# Shaping a nanobody against the toxin RelG

RelG is the toxin of a bacterial toxin–antitoxin pair. The site considered here spans helices and a neighbouring strand, where hydrophobic side chains lie among polar and charged ones.

Target sequence: MRAQGHPWKLEFRAGAQRALEGLAQRNPHIASKLIQKIQWLRKNVDSIRHEKLRGREEYSLHFGQYRVLYELDWTQQRIVIVRVGAHNAAYRG

Starting nanobody: QVQLVESGGGSVQAGGSLRLSCAASGSRVIFLNVGWFRQAPGKEREGVAALGLVKGETYYANSVKGRFTVSLDNAKNTVYLQMNSLKPEDTALYYCAASNSLSRLGLSASGYDYWGQGTQVTVSA

Here is the predicted structure of the unmutated complex.
């Protein structure tokens, strides 16, 4: 059994929540893959090399053309999902 | 067409265990929340357990805490309700329900858009 403390908290900003909910309805296959990536991130926060966006506080996960942008609070062991969307959709907002 | 299909119901003596399964049939579908509900004859339907598939939160009715466990098998895309230490009061038709709204997770039936047909659980004294 792994000696892991409490699982990291997972929170969504409102825009990211709406984006994921919309994707689950419009393109369930992609949403499933993104959810799996988020779950993998949560399980592996302590052991992976997080890819930081240049000049920003956010980190990113990639799956094909899609990104999940997130922030980490190591003190509270909290992941905040900031944005979910296609890579090119970043220019919209 | 999305159909939720429950299985694993049956008859068991008090103190026994059963495991219910809930799977989606039809085209590939993703849900964000899954709930288990039950209804005994002459009673209102009540929420029993719920699982958020993204954050992994769980909710349980007080009457089943410590005895029932909801879980997900990602490989099979199947949600389970493990029911231990069953009592005659647990006798009911058990439904699986699902929704695509993170904010509606819980034990309220109004939070769920998709429903199965139910599987009977009967617990004899």
């Amino acid at each position: 059994m792994r000696a892991q403390g409490h699982p990291w908290k997972l929170e969504f900003r409102a825009g990211a929540q709406r984006a994921l909910e919309g994707l689950a309805q419009r393109n369930p296959h992609i949403a499933s893959k993104l959810i799996q990536k988020i779950q993998w991130l949560r399980k592996n926060v302590d052991s992976i090399r997080h890819e930081k966006l240049r000049g920003r506080e956010e980190y990113s996960l990639h799956f094909g053309q899609y990104r999940v942008l997130y922030e980490l609070d190591w003190t509270q062991q909290r992941i905040v999902i900031v944005r979910v969307g296609a890579h090119n959709a970043a220019y919209r907002g | 067409q999305v159909q939720l299909v429950e299985s694993g119901g049956g008859s068991v003596q008090a103190g026994g265990s059963l495991r219910l399964s809930c799977a989606a049939s039809g085209s590939r579908v993703i849900f964000l929340n899954v709930g288990w509900f039950r209804q005994a004859p002459g009673k209102e339907r009540e929420g029993v357990a719920a699982l958020g598939l993204v954050k992994g939160e769980t909710y349980y009715a007080n009457s089943v805490k410590g005895r029932f466990t909801v879980s997900l098998d990602n490989a099979k895309n199947t949600v389970y309700l493990q029911m231990n230490s069953l009592k005659p009061e647990d006798t009911a038709l058990y439904y699986c329900a699902a929704s695509n709204s993170l904010s509606r997770l819980g034990l309220s039936a109004s939070g769920y858009d998709y429903w199965g047909q139910g599987t009977q659980v009967t617990v004899s004294a």

All structures and outcomes below come from computation, and none has been checked in the laboratory. Numbering is sequential along each chain and follows no antibody scheme. The nanobody meets RelG through its loops CDR1, CDR2 and CDR3. Each variant is made from, and compared with, the best design so far, called the parent sequence.

## 1. p.Gly56Glu

Gly56 in CDR2 only grazes target Arg42. What happens when it becomes glutamate?

The edit is predicted to improve binding and joins the parent sequence. Glu56 rests against target Gln39 and forms a salt bridge with target Lys43, while binder Leu53 gains contact with target Ile35. A negative charge probably suits this basic patch.

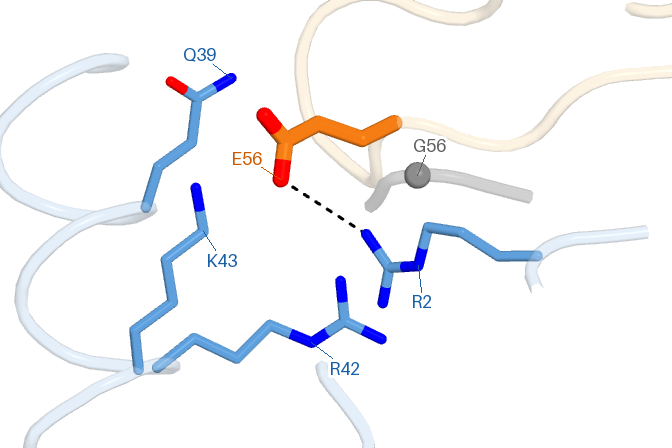
The p.Gly56Glu edit, with the old residue in gray, the new in orange, and target residues including Gln39, Arg42 and Lys43 in blue. Each close-up shows one of several predicted models, with close polar atoms joined by dashes; the discussion ignores those that don't recur across predictions.

## 2. p.Lys55Tyr

Lys55 in CDR2 lies against target Leu10, hydrogen-bonds to its backbone, and makes a backbone hydrogen bond with target Arg42. How does tyrosine compare?

Predicted binding is about the same, so lysine stays. Tyr55 loses the bond to target Leu10 but contacts target Leu10 and Phe12 and keeps the bond with target Arg42. Ring packing may offset the loss.

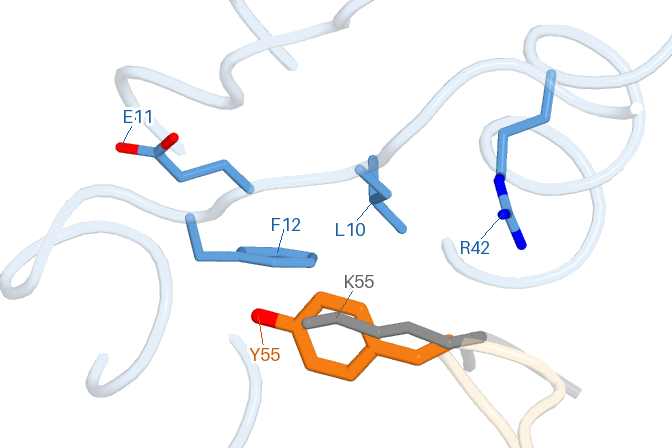
The p.Lys55Tyr edit beside target Leu10, Phe12 and Arg42.

## 3. p.Ile30Phe

Ile30 in CDR1 nestles against target Ala24, Pro28 and Ser32. What does an aromatic ring do here?

It leaves predicted binding essentially unchanged and is not kept. Phe30 trades target Ala24 for target Ile35, which binder Leu53 stops touching, and binder Asn100 gains a hydrogen bond to target Gln25. Gains and losses seem to cancel.

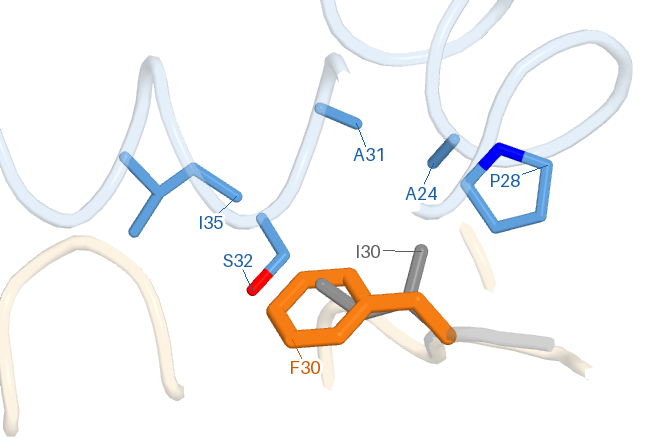
The p.Ile30Phe edit among target Ala24, Pro28, Ser32 and Ile35.

## 4. p.Ser101Gly

Ser101 in CDR3 makes only marginal contact with target Glu21. What follows from removing its side chain?

This is predicted to impair binding, and serine remains. Gly101 still skims target Glu21, but binder Leu32 and Leu53 lose their packing against target Ala24 and Ile35, respectively. Glycine may make the loop too flexible.

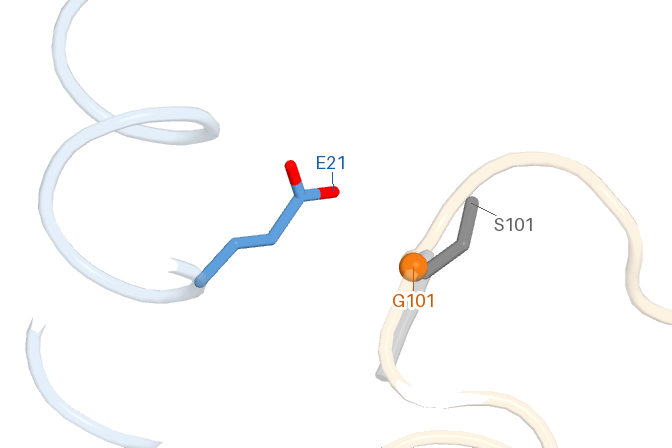
The p.Ser101Gly edit near target Glu21.

## 5. p.Leu53Phe

Leu53 in CDR2 touches target Ile35 and makes a backbone hydrogen bond with target Gln39. Does switching to phenylalanine matter?

Modelled binding hardly moves, so the parent sequence stands. Phe53 makes the same contacts, suggesting that the extra bulk adds nothing useful.

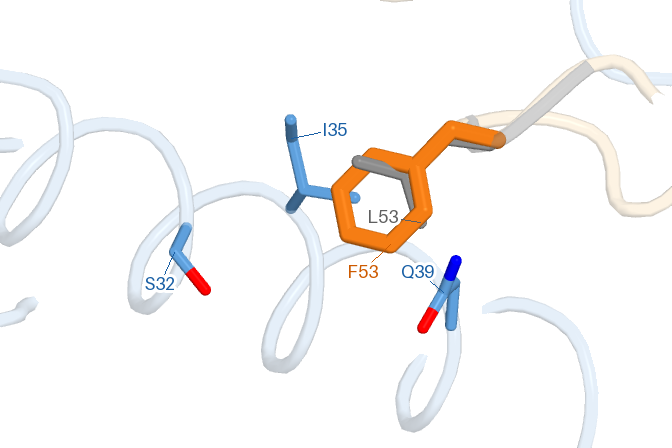
The p.Leu53Phe edit with target Ser32, Ile35 and Gln39.

## 6. p.Ile30Gly and p.Leu102Ala

Binder Ile30 contacts target Ala24, Pro28 and Ser32. Leu102 in CDR3 sits against target Phe12 and Gln17, with a backbone hydrogen bond to target Glu21. What if both shrink?

The pair is predicted to impair binding severely and is dropped. The nanobody can no longer be placed reliably. Lost hydrophobic packing is a likely cause, though neither edit can be singled out.

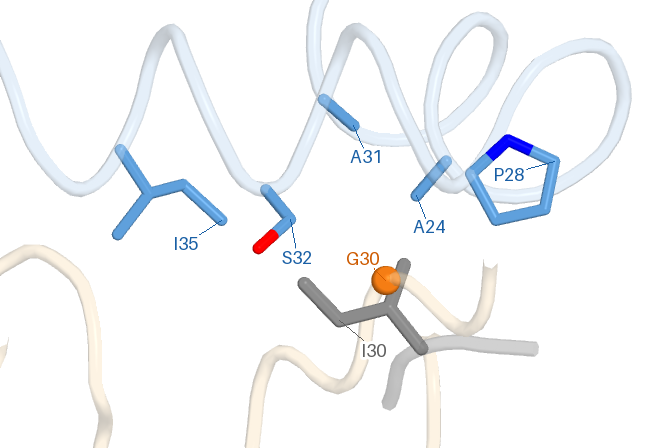
The p.Ile30Gly edit with target Ala24, Pro28 and Ser32.

## 7. p.Glu56Arg and p.Ser103Tyr

Binder Glu56 touches target Gln39 and pairs with target Lys43, while Ser103 in CDR3 brushes target Gln17. How do arginine and tyrosine fare in their places?

Together they are predicted to impair binding greatly, and neither is kept. No dependable binding arrangement emerges. Arginine may be repelled by target Arg42 and Lys43, but the bulky tyrosine could also contribute.

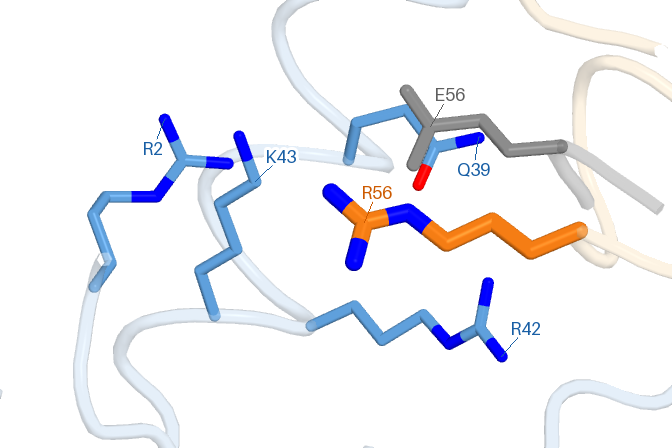
The p.Glu56Arg edit near target Gln39, Arg42 and Lys43.

## 8. p.Arg28Ser and p.Asn100Thr

Arg28 in CDR1 lightly touches target Pro28 and His29, and Asn100 in CDR3 skims target Glu21, Ala24 and Gln25. What comes of giving both positions small hydroxyl side chains?

The variant is predicted to improve binding and becomes the parent sequence. Ser28 stays peripheral, whereas Thr100 packs against target Gln25 and hydrogen-bonds to it. Binder Ile30 gains a backbone-to-backbone hydrogen bond with target Ala24, although binder Leu53 and Glu56 lose packing with target Ile35 and Gln39. The contacts point toward threonine, but this variant cannot separate the edits.

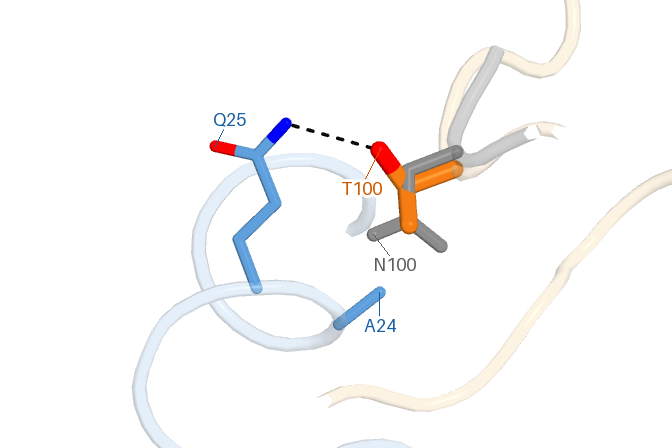
The p.Asn100Thr edit beside target Ala24 and Gln25.

## 9. p.Ser101Tyr

Binder Ser101 now hydrogen-bonds to target Glu21. What does the much larger tyrosine bring?

Tyrosine is predicted to improve binding and is carried forward. It lies against target Glu21 and hydrogen-bonds to target Gln25, while binder Glu56 gains a salt bridge with target Arg42. The likely advantage is a broad packing surface combined with a far-reaching polar group.

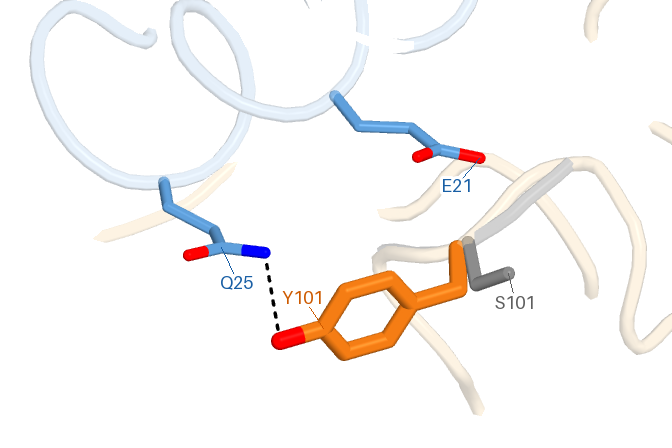
The p.Ser101Tyr edit with target Glu21 and Gln25.

## 10. p.Ser27Thr

Ser27 in CDR1 scarcely reaches target Pro28. Does an added methyl group make a difference?

The edit is predicted to impair binding sharply, so serine stays. The nanobody's placement becomes uncertain, and the old contact does not explain so large an effect.

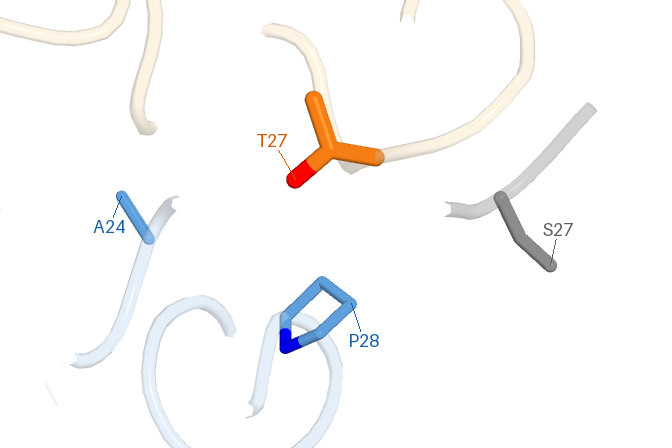
The p.Ser27Thr variant laid onto the parent's pose, near target Ala24 and Pro28.

## 11. p.Val54Leu

Val54 in CDR2 fits against target Phe12 and Ile35, with a backbone hydrogen bond to target Gln39. How does a longer hydrophobic side chain do?

Leucine is predicted to impair binding greatly and is set aside. It keeps those contacts and adds packing with target Leu10 and Gln39, but binder Val29 and Leu102 lose packing with target Gln25 and Glu21. Its length may shift the other loops, so more local contact need not mean a better interface.

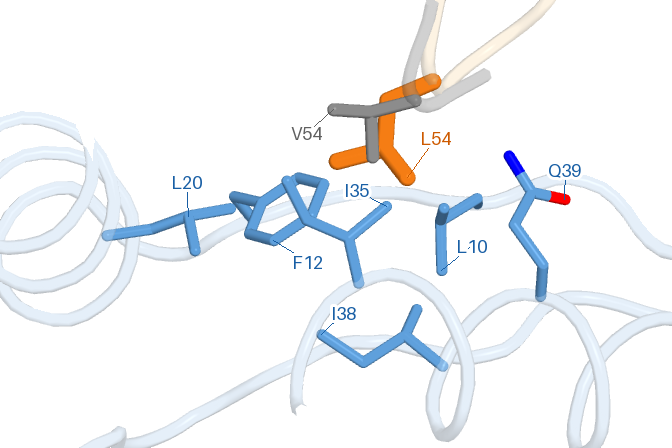
The p.Val54Leu edit among target Leu10, Phe12, Ile35 and Gln39.

## 12. p.Leu102Asn

Binder Leu102 now rests on target Phe12, Gln17 and Glu21, retaining its backbone hydrogen bond to the last. What about asparagine, similar in size but polar?

The swap is predicted to impair binding severely, and leucine remains. No trustworthy complex is obtained. An amide is probably a poor partner for the ring of target Phe12.

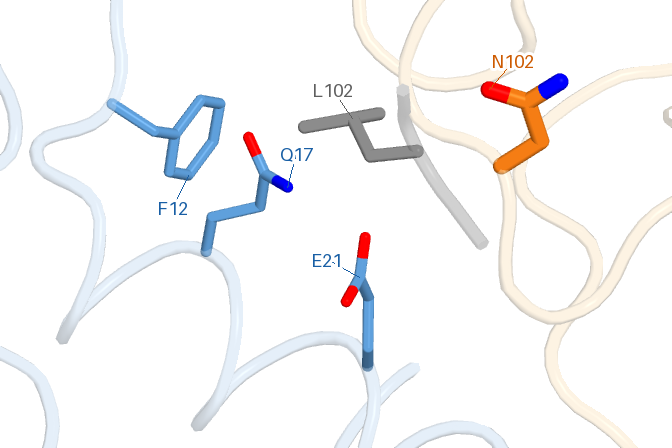
The p.Leu102Asn variant laid onto the parent's pose, with target Phe12, Gln17 and Glu21.

## 13. p.Leu32Ile and p.Ser103Tyr

Leu32 in CDR1 contacts target Glu21 and Ala24, while binder Ser103 grazes target Gln17 and Glu21. What results from isoleucine and tyrosine here?

This combination is predicted to impair binding greatly and is discarded. Ile32 adds contact with target Leu20, and Tyr103 meets target Gln17 and hydrogen-bonds to the backbone of target Phe12. Binder Lys55 gains a hydrogen bond to the backbone of target Leu10 but leaves target Phe12, and binder Glu56 pairs with target Lys43. These changes, mostly gains, do not explain the result.

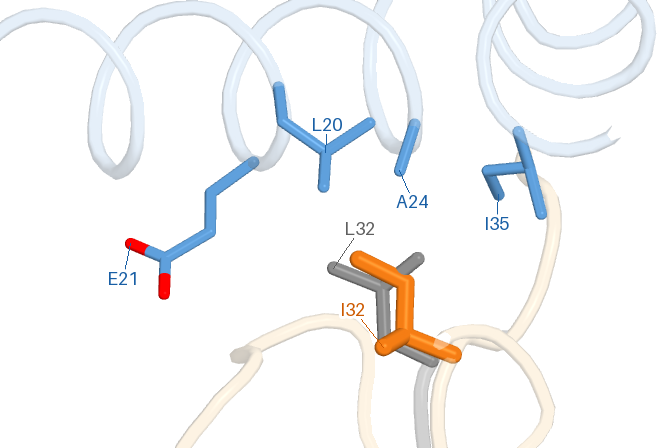
The p.Leu32Ile edit near target Leu20, Glu21 and Ala24.

## 14. p.Ser28Gln and p.Ser103Asn

Binder Ser28 brushes target Gln25 and Pro28, much as binder Ser103 brushes target Gln17 and Glu21. What if both become amides?

No real change in binding is predicted, and both serines stay. The new side chains still make only glancing contact, probably because they sit at the rim of the interface.

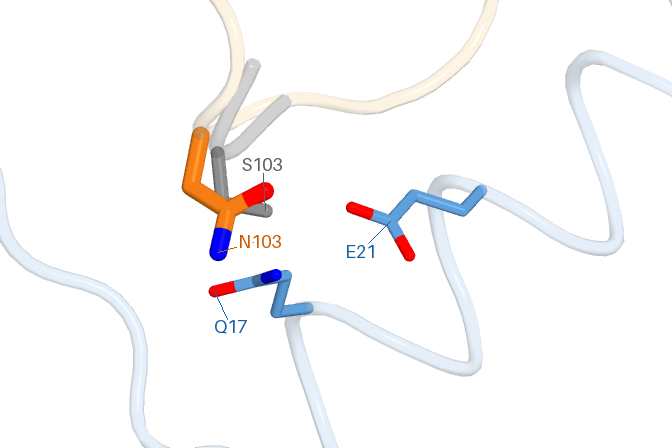
The p.Ser103Asn edit beside target Gln17 and Glu21.

## 15. p.Tyr101Val

Binder Tyr101 leans on target Glu21 and hydrogen-bonds to target Gln25. How does valine compare?

Valine is predicted to impair binding, so tyrosine is retained. Val101 hardly reaches target Glu21 and loses the hydrogen bond, suggesting that hydrophobicity cannot replace reach and polarity here.

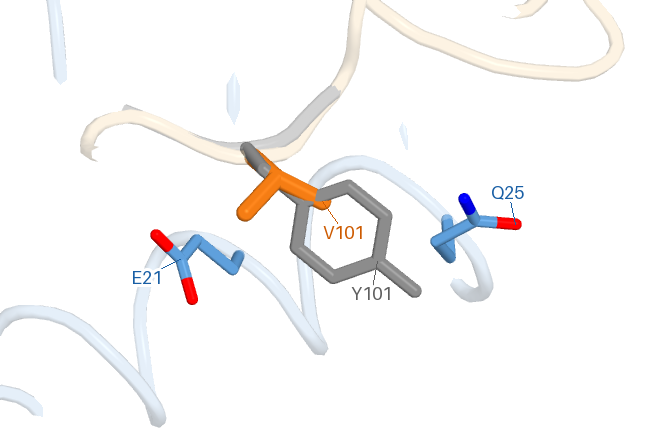
The p.Tyr101Val edit with target Glu21 and Gln25.

## 16. p.Thr100Asn

Binder Thr100 packs against target Gln25 and hydrogen-bonds to it. What happens if asparagine returns while binder Ser28 stays?

The reversal is predicted to impair binding strongly and is not adopted. Asn100 only skims the target. Binder Ile30 loses its backbone bond with target Ala24, and binder Val29 and Tyr101 lose packing with target Gln25 and Glu21. This isolates the value of threonine, which seems to help seat both CDR1 and CDR3.

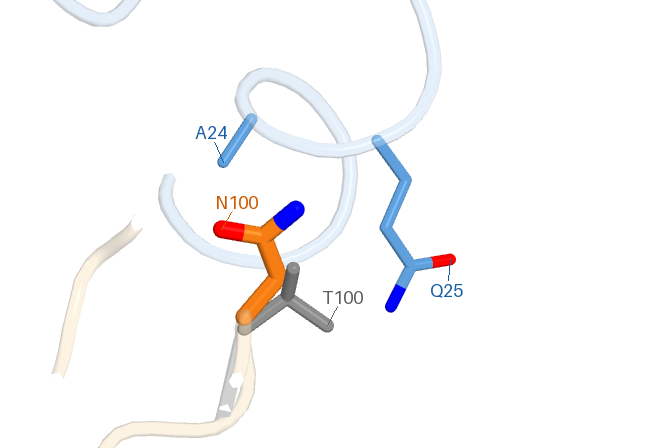
The p.Thr100Asn edit near target Ala24 and Gln25.

## 17. p.Lys55Val

Binder Lys55 now lies across target Leu10 and Phe12, with its backbone hydrogen bond to target Arg42. What does a short, branched side chain do?

It is predicted to impair binding, leaving the parent sequence unchanged. Val55 retains only the contact with target Leu10, though binder Glu56 regains packing with target Gln39. Since tyrosine is tolerated, length probably matters more than charge.

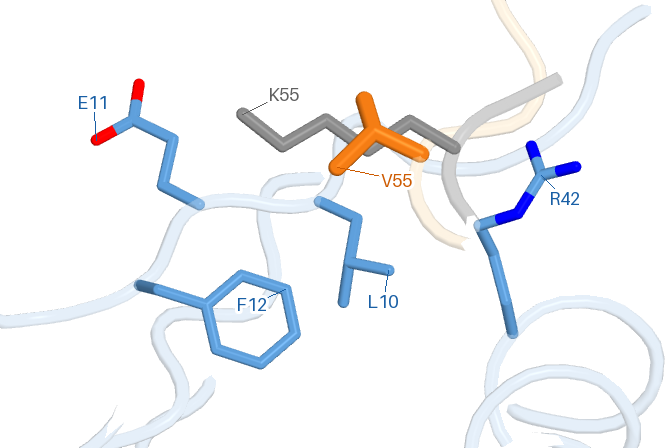
The p.Lys55Val edit beside target Leu10, Phe12 and Arg42.

## 18. p.Ile30Ala and p.Ser103Asp

Binder Ile30 contacts target Ala24, Pro28 and Ser32, sharing a backbone hydrogen bond with the first. Binder Ser103 just reaches target Gln17 and Glu21. What do alanine and aspartate change?

The edits are predicted to impair binding severely, and both are dropped. The variant has no reliable placement. Lost packing at position 30, repulsion between Asp103 and target Glu21, or both could be responsible.

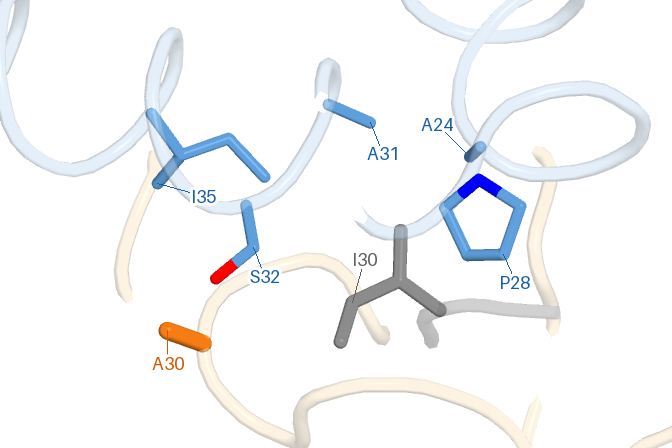
The p.Ile30Ala edit, with the variant laid onto the parent's pose, near target Ala24, Pro28 and Ser32.

## 19. p.Val54Ala

Binder Val54 sits against target Phe12 and Ile35 and makes a backbone hydrogen bond with target Gln39. What if it is trimmed to alanine?

Trimming is predicted to impair binding greatly, so valine stays. The complex can no longer be modelled with confidence. Alanine probably underfills a space that leucine overfills.

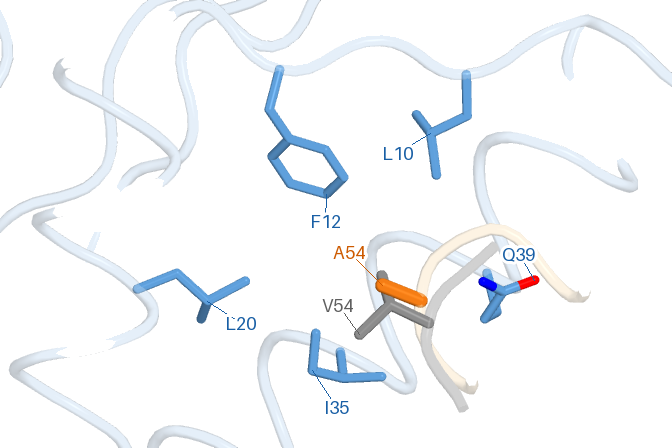
The p.Val54Ala edit among target Phe12, Ile35 and Gln39.

## What RelG wants from a binder

The best design is variant 9, which carries p.Arg28Ser, p.Gly56Glu, p.Asn100Thr and p.Ser101Tyr. Together these are predicted to improve binding greatly over the start, with moderate confidence in the modelled interface.

Final nanobody: QVQLVESGGGSVQAGGSLRLSCAASGSSVIFLNVGWFRQAPGKEREGVAALGLVKEETYYANSVKGRFTVSLDNAKNTVYLQMNSLKPEDTALYYCAASTYLSRLGLSASGYDYWGQGTQVTVSA

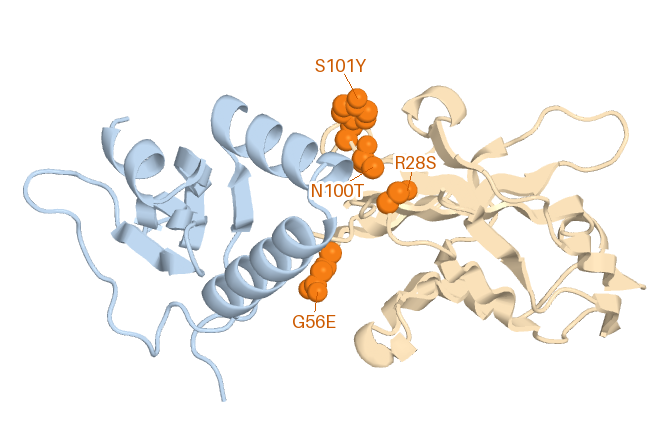
The whole final complex, with RelG in pale blue, the nanobody in pale orange, and side chains that differ from the start as orange spheres.

Around target Phe12, the predictions favor closely fitted hydrophobic packing: valine at binder position 54, leucine at 102, and a long side chain such as lysine or tyrosine at 55. Beside target Arg42 and Lys43, they favor glutamate at binder position 56. Along the helix bearing target Glu21 and Gln25, they favor binder Thr100 and Tyr101, which combine packing with hydrogen bonds. Nearby, binder positions 30 and 32 supply sizeable hydrophobic side chains.

The predictions argue against resizing binder Val54, making Leu102 polar, shortening Lys55 or Tyr101, restoring Asn100, or placing threonine at 27. Small residues at binder position 30, isoleucine at 32, arginine at 56, and tyrosine or aspartate at 103 also deserve caution, although each appears only alongside another edit.